User: The target is a SpoIIAA-like protein from Hymenobacteraceae.

Target sequence: MSGQLLYSEWVRKPARAEYREAATIVAELLRGKDIAFWIQDTGKLGRVSEEELEFVIAELLPVAAASSLTRLARISTDETNMEKFRRLAGEAKAELNDSIQVRQFRTYREAVEWIEQRL

Starting minibinder sequence: MTRAERLLRLILRARRFARRVIDLILWLRRRLVIDVRIDGVPAIFETVRPPPDPDNPDPDSEANEPFLVIFIIPLPDDDDDQ

Modelled complex:
């Protein structure tokens, strides 16, 4: 079954409040639309603290788990952010026992190929 | 062209469209949400700006620029079997 793809991109480094607001906006979209896939470009996100990442994961993951979302492809070039996200998301997903597949990639091509299930 | 290559092209064209909108529209709503077509594909396009700062309401300030763009793109059913 097909669904919709959410593609999001930070167009500049967000302020703390903007980063948190983005989570609220995406949560609205996940609740209100049949979104099966999410490609997220975080290239301009900049360094994010563990506290901010925990906040956003805590807000989004329960909503995503109750939604149509099946795959999140996060495009990132910041290794520290990638490691923080992997650890924190993994811990939160283990607690929820959700079925969302989450992967991180360095390029658009890799992310898109995985979303289309090309390996 | 594979499905993945079509989707990649679509996303890159959507990204280019978003840049053009941001560059051409100096004054945007806090959340702009419009229906658009990217390479013939209907999509929902959204940009998000911070709320107005009452102490510094300059719309041209970098602090008031959009920080997030979103596209909601329909994906077709798998028609590789057709």
């Amino acid at each position: 079954m097909s669904g919709q793809l959410l593609y999001s991109e930070w167009v500049r480094k967000p302020a703390r409040a903007e980063y948190r607001e983005a989570a609220t906006i995406v949560a609205e979209l996940l609740r209100g639309k049949d979104i099966a896939f999410w490609i997220q470009d975080t290239g301009k996100l900049g360094r994010v603290s563990e506290e901010e990442l925990e906040f956003v994961i805590a807000e989004l993951l329960p909503v995503a788990a109750a939604s149509s979302l099946t795959r999140l492809a996060r495009i990132s070039t910041d290794e520290t952010n990638m490691e923080k996200f992997r650890r924190l998301a993994g811990e939160a997903k283990a607690e929820l026992n959700d079925s969302i597949q989450v992967r991180q990639f360095r390029t658009y091509r890799e992310a898109v190929e995985w979303i289309e299930q090309r390996l | 062209m594979t499905r993945a290559e079509r989707l990649l092209r679509l996303i890159l064209r959507a990204r280019r469209f978003a840049r053009r909108v941001i560059d051409l529209i100096l004054w945007l709503r806090r959340r702009l949400v419009i229906d658009v077509r990217i390479d013939g594909v209907p999509a929902i396009f959204e940009t998000v700006r911070p709320p107005p700062d009452p102490d510094n309401p300059d719309p041209d300030s970098e602090a008031n620029e959009p920080f997030l763009v979103i596209f909601i793109i329909p994906l077709p059913d798998d028609d590789d079997d057709q």

Expert: All structures and binding outcomes here are computed predictions, with no measurements behind them.

User: Is binding up, down or flat after mutating binder Ala43 to Leu?

Expert: Up, as predicted, so this variant becomes the template for further mutations. Neither side chain, on the second strand, keeps contact with the target. Elsewhere, binder Arg15 gains a hydrogen bond to target Tyr108, while binder Ile11 leaves target Leu5. The benefit is presumably indirect.

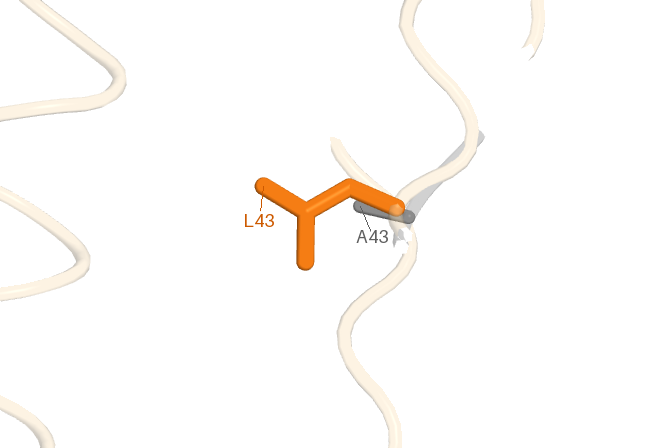
Ala43 to Leu, with the old side chain gray and the new one orange; target residues, blue in close-ups, are too distant to appear. These views use one predicted model apiece and draw its polar contacts as dashes; the text follows the consensus of the predictions, so the two can differ.

User: Does binding get worse or better with Arg19 to Pro?

Expert: Worse, by prediction, so Arg19 stays. The mutation removes a positive charge near target Lys44, but binder Ile22 loses its packing against target Val11. Proline lacks a backbone hydrogen bond donor and probably distorts the first helix.

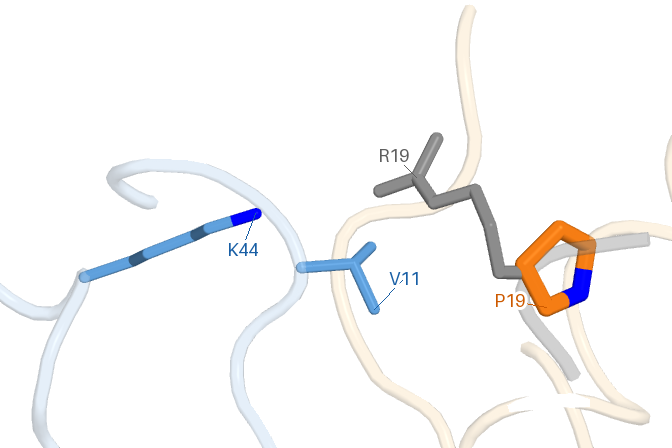
Arg19 to Pro, with target Val11 and Lys44.

User: Choose one label for Leu75 to Met with Pro76 to Leu: beneficial, detrimental or neutral.

Expert: Neutral in the predictions, and neither is kept. In this loop, Met75 covers target Leu5 and Phe37 as leucine does, and also reaches target Gln4. Leu76 gives up proline's faint contact with target Ser2. The hydrophobic packing seems largely preserved.

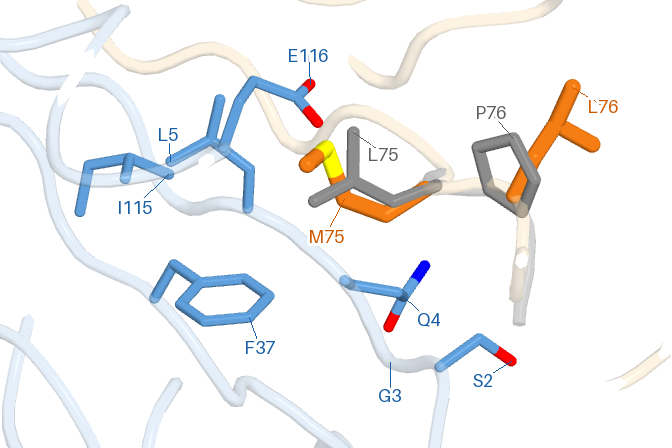
Leu75 to Met and Pro76 to Leu, with target Ser2, Gln4, Leu5 and Phe37.

User: Do Leu8 to Phe, Val69 to Pro and Leu75 to Phe make a better or a worse binder?

Expert: A far worse predicted binder, with no reliable placement on the target. In the template, which stands, binder Leu8 rests against target Tyr108, Arg109 and Val112, and binder Leu75 against target Leu5 and Phe37. Binder Val69, on the third strand, pairs its backbone with target Glu9. Proline could break that pairing, or the rings could crowd their sites, but the effects cannot be separated.

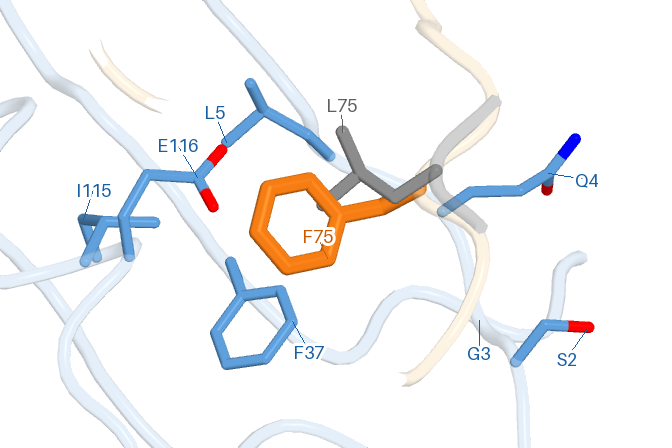
Leu75 to Phe, with target Gly3, Leu5 and Phe37.

User: Is the variant with Pro50 to Glu and Asp77 to Asn predicted to be the better binder?

Expert: No, predicted worse, and both loop mutations are dropped. Pro50 only grazes target Arg12 and Glu18, whereas Glu50 presses against Glu18 and lies near target Glu21. Binder position 77 brushes target Ser2 either way. Repulsion between acids is a plausible cause, though Glu50 is not tested alone.

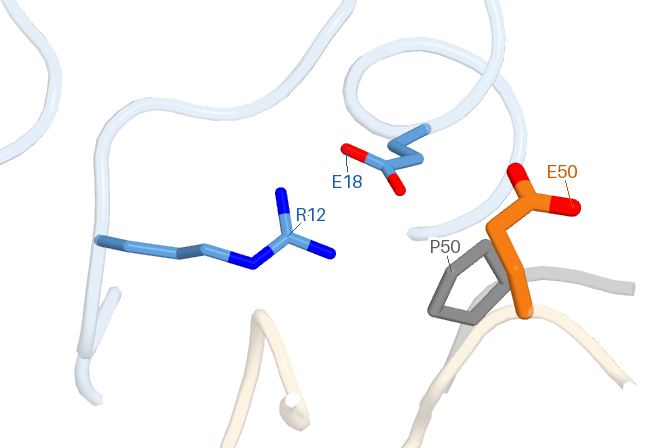
Pro50 to Glu, with target Arg12 and Glu18.

User: Up, down or flat: binding after Ile25 to Val and Glu65 to Gly?

Expert: Predicted binding goes up, and both join the template. Binder position 25, in the helix, has no lasting target contact before or after. Gly65 retains a backbone hydrogen bond to target Arg12, and binder Glu62 now packs against that arginine. Glycine may let the loop settle around it, although Val25 could also contribute.

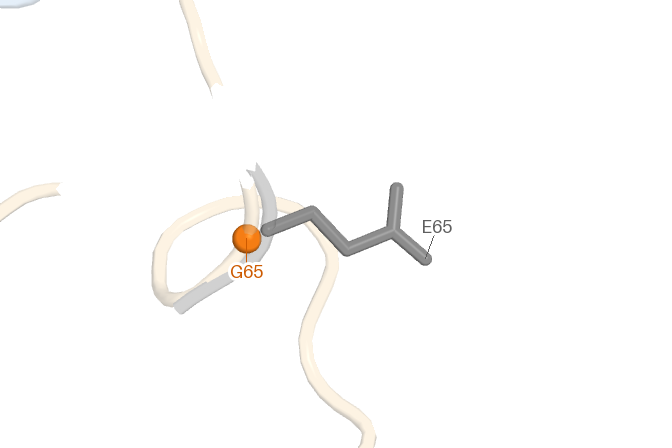
Glu65 to Gly, with no target residue near enough to draw.

User: Does Arg37 to Val strengthen or weaken binding?

Expert: Most likely neither, going by the predictions, so the template stands. Neither residue engages the target from this spot on the first strand. A new contact between binder Asp77 and target Ser2 brings no evident benefit.

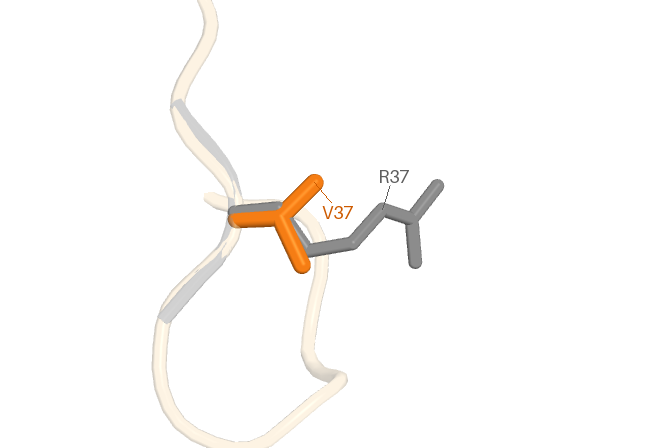
Arg37 to Val, with no target residue within drawing range.

User: Is Gly65 to Pro beneficial, detrimental or neutral?

Expert: Detrimental to predicted binding, so glycine stays. Pro65 keeps the backbone hydrogen bond to target Arg12 and adds packing against it. However, binder Glu62 and Ala63 lose their backbone hydrogen bonds to that arginine, and Glu62 loses its packing too. Proline's rigid ring probably prevents a loop shape that glycine allows.

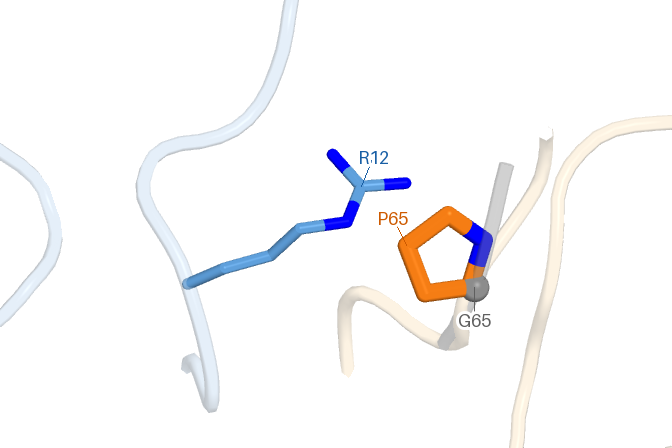
Gly65 to Pro, with target Arg12.

User: Do Arg29 to Gly, Leu32 to Pro and Ser61 to Asp turn this into a better or a worse binder?

Expert: A better binder, as modelled, and all three enter the template. None of these loop positions holds a target contact before or after. Binder Arg15 even loses its salt bridge with target Asp41, and binder Ile22 its contact with target Val11. The contacts do not explain the gain.

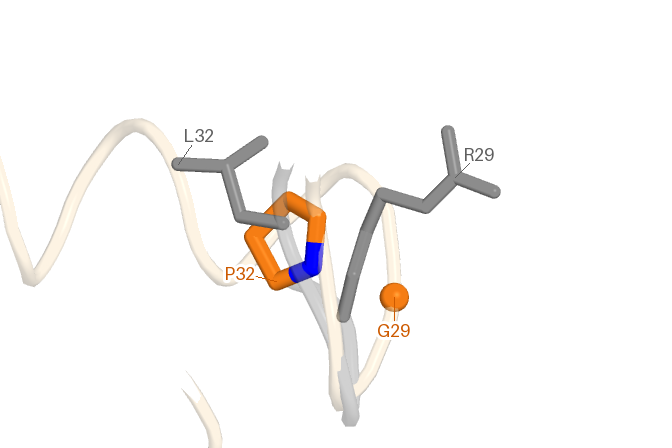
Arg29 to Gly and Leu32 to Pro, with no target residue close enough to show.

User: Is the Arg3 to Trp variant predicted to bind better?

Expert: No, predicted comparable, and it is set aside. Near the start of the helix, arginine's salt bridge with target Glu116 gives way to tryptophan packing against target Ile115 and Glu116. Neighboring helix contacts shift as well, and the gains and losses appear to cancel.

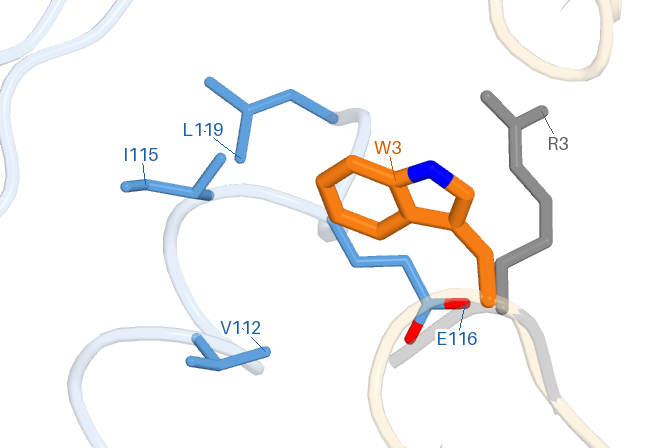
Arg3 to Trp, with target Val112, Ile115, Glu116 and Leu119.

User: Is binding up, down or flat after Glu5 to Leu?

Expert: Flat in the predictions, so Glu5 remains. Both side chains only skim target Arg109 from the helix, probably too lightly for their chemistry to matter.

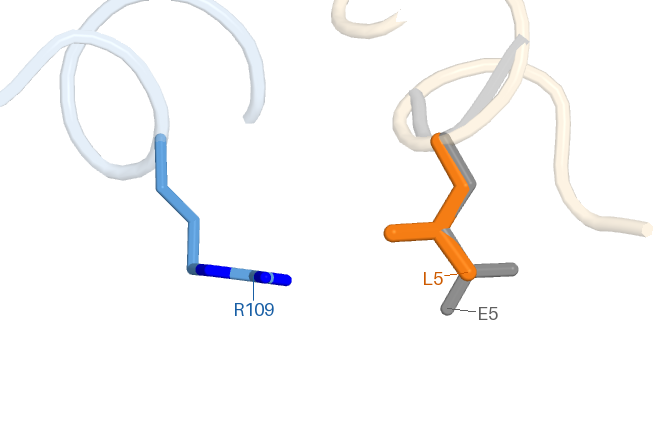
Glu5 to Leu, with target Arg109.

User: Does binding get worse or better with Pro57 to Asp, Phe67 to Tyr and Ile72 to Leu?

Expert: Neither is expected, and the template is unchanged. Binder loop position 57 stays off the interface. On the third strand, Tyr67 preserves phenylalanine's packing against target Trp10, Arg12 and Glu18 and adds a hydrogen bond to target Glu21. Leu72 holds target Leu6 and Lys33 but releases Gln4. The extra hydrogen bond yields no net gain in this combination.

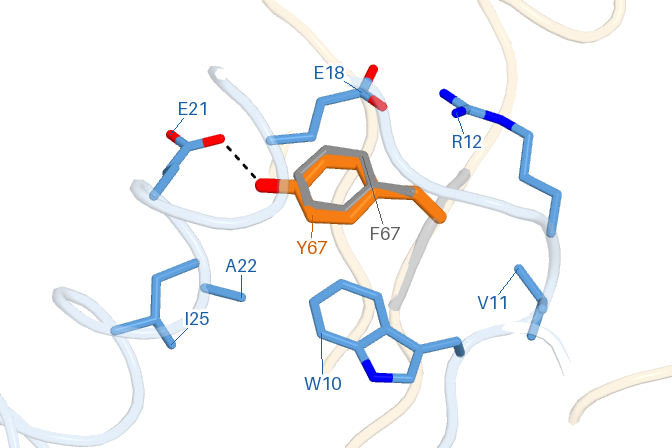
Phe67 to Tyr, with target Trp10, Arg12, Glu18 and Glu21.

User: Choose a label for Arg31 to Glu: beneficial, detrimental or neutral.

Expert: Strongly detrimental, by prediction, so arginine stays. Binder Arg31 reaches from a loop to lie against target Ile25 and form a salt bridge with target Glu28. Glutamate does neither, and binder Arg30 also loses its salt bridge with target Glu21. The reversed charge probably pushes the loop away from this acidic helix.

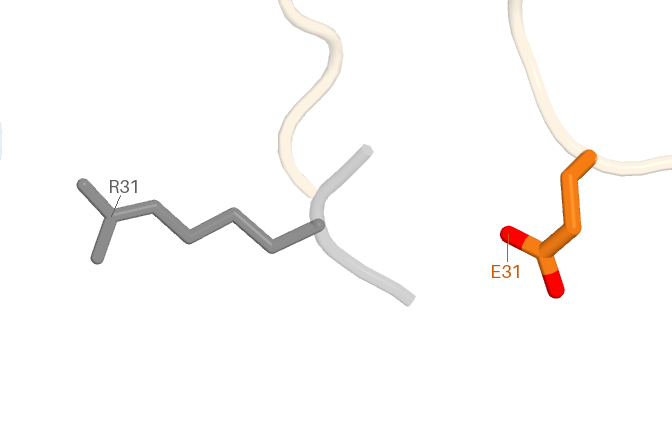
Arg31 to Glu, with the old binder laid onto the new pose and no target residue near enough to draw.

User: Does Leu12 to Trp make a better or a worse binder?

Expert: Neither; predicted binding stays comparable, and Leu12 is retained. Leucine just reaches target Tyr108 from the helix, while tryptophan packs against it. Binder Leu8, Ile11 and Arg15 already meet that ring, so more coverage may add little.

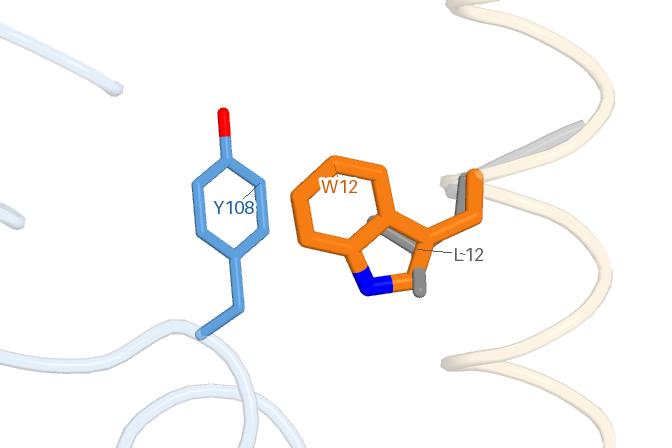
Leu12 to Trp, with target Tyr108.

User: Is the variant with Arg31 to Asn and Phe67 to Asn predicted to be better?

Expert: No, predicted worse, and neither is kept. Asn31 loses the salt bridge with target Glu28 and hardly reaches target Ile25. Asn67 still pairs with the backbone of target Val11 and meets target Trp10 and Arg12, but no longer Glu18. Binder Leu68 also leaves target Ala22. The missing charge, the missing ring or both could be responsible.

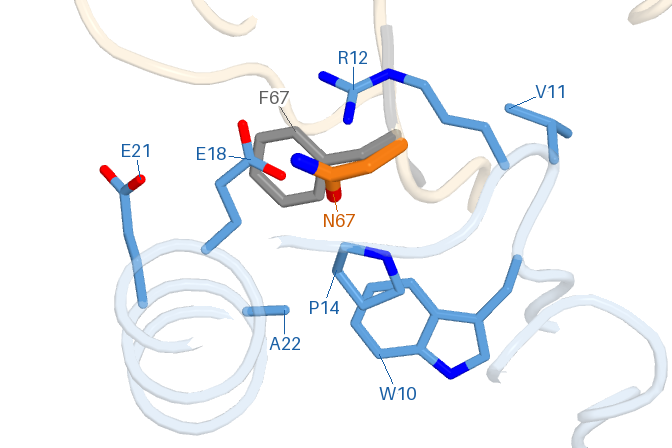
Phe67 to Asn, with target Trp10, Val11, Arg12 and Glu18.

User: Up, down or flat: binding after Ile72 to Leu alone?

Expert: Flat, as computed, so Ile72 stays. Leucine again keeps target Leu6 and Lys33 and loses Gln4, while binder Leu75 picks up packing against target Gly3 and Gln4. Either hydrophobic shape seems to fit.

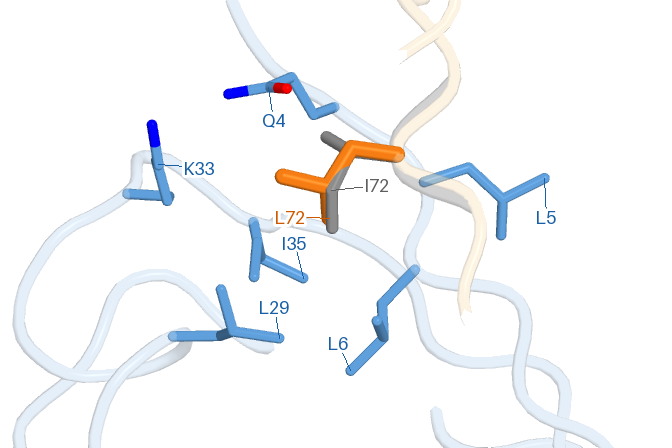
Ile72 to Leu, with target Gln4, Leu6 and Lys33.

User: Does binding get worse or better with Leu8 to Ile, Ile73 to Glu and Leu75 to Met?

Expert: Far worse, by prediction, with no trustworthy bound arrangement, so the template stands. There, binder Leu8 meets the target helix around Val112, binder Ile73 pairs with and packs against target Leu5, and binder Leu75 covers target Leu5 and Phe37. Met75 is tolerated in an earlier variant, which points toward Glu73 placing a charge on a hydrophobic patch, though Ile8 cannot be ruled out.

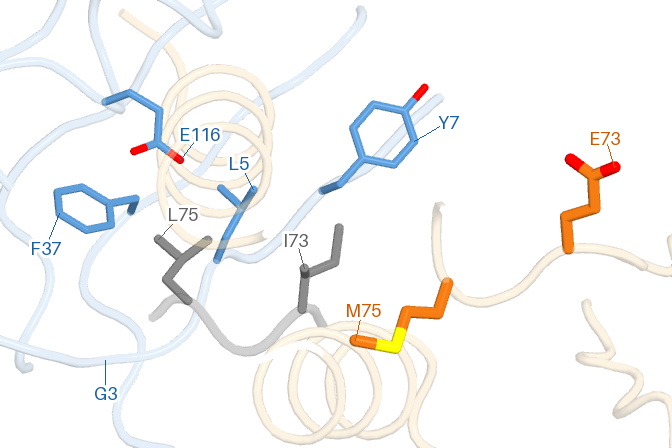
Leu75 to Met and Ile73 to Glu, laid onto the earlier design's pose, with target Leu5, Tyr7 and Phe37.

User: Which design is best overall?

Expert: The template carrying Ile25 to Val, Arg29 to Gly, Leu32 to Pro, Ala43 to Leu, Ser61 to Asp and Glu65 to Gly. It is predicted to bind far better than the start, with a confidently modelled interface.

Final sequence: MTRAERLLRLILRARRFARRVIDLVLWLGRRPVIDVRIDGVPLIFETVRPPPDPDNPDPDDEANGPFLVIFIIPLPDDDDDQ

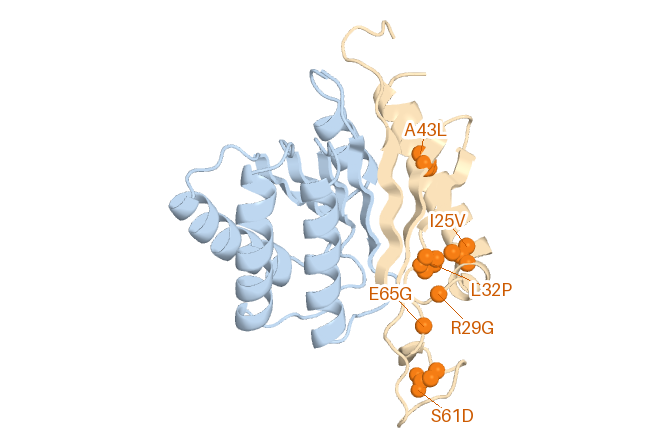
The final complex, with the target pale blue, the binder pale orange and side chains that differ from the start as orange spheres.

User: What does this target want from a binder?

Expert: The predictions favor a binder strand that pairs with the target backbone from Leu5 to Val11, using binder Phe67, Val69, Phe71 and Ile73. An aromatic residue suits binder position 67, and hydrophobic residues suit 68 through 73 and 75. On the binder helix, nonpolar Leu7, Leu8 and Ile11 cover the patch around target Tyr108 and Val112, while binder Arg15 forms a salt bridge with target Glu9.

They also favor arginines at binder positions 30 and 31, facing target Glu21 and Glu28, and a pliable loop with Gly65 offering its backbone to target Arg12. The gains come mostly from positions outside direct contact, while larger side chains at binder positions 3 and 12 add little.

The predictions disfavor an acid at binder position 31 and proline at 19 or 65. Acids at 50 or 73 and proline at 69 also look risky, although that evidence comes only from combined mutations.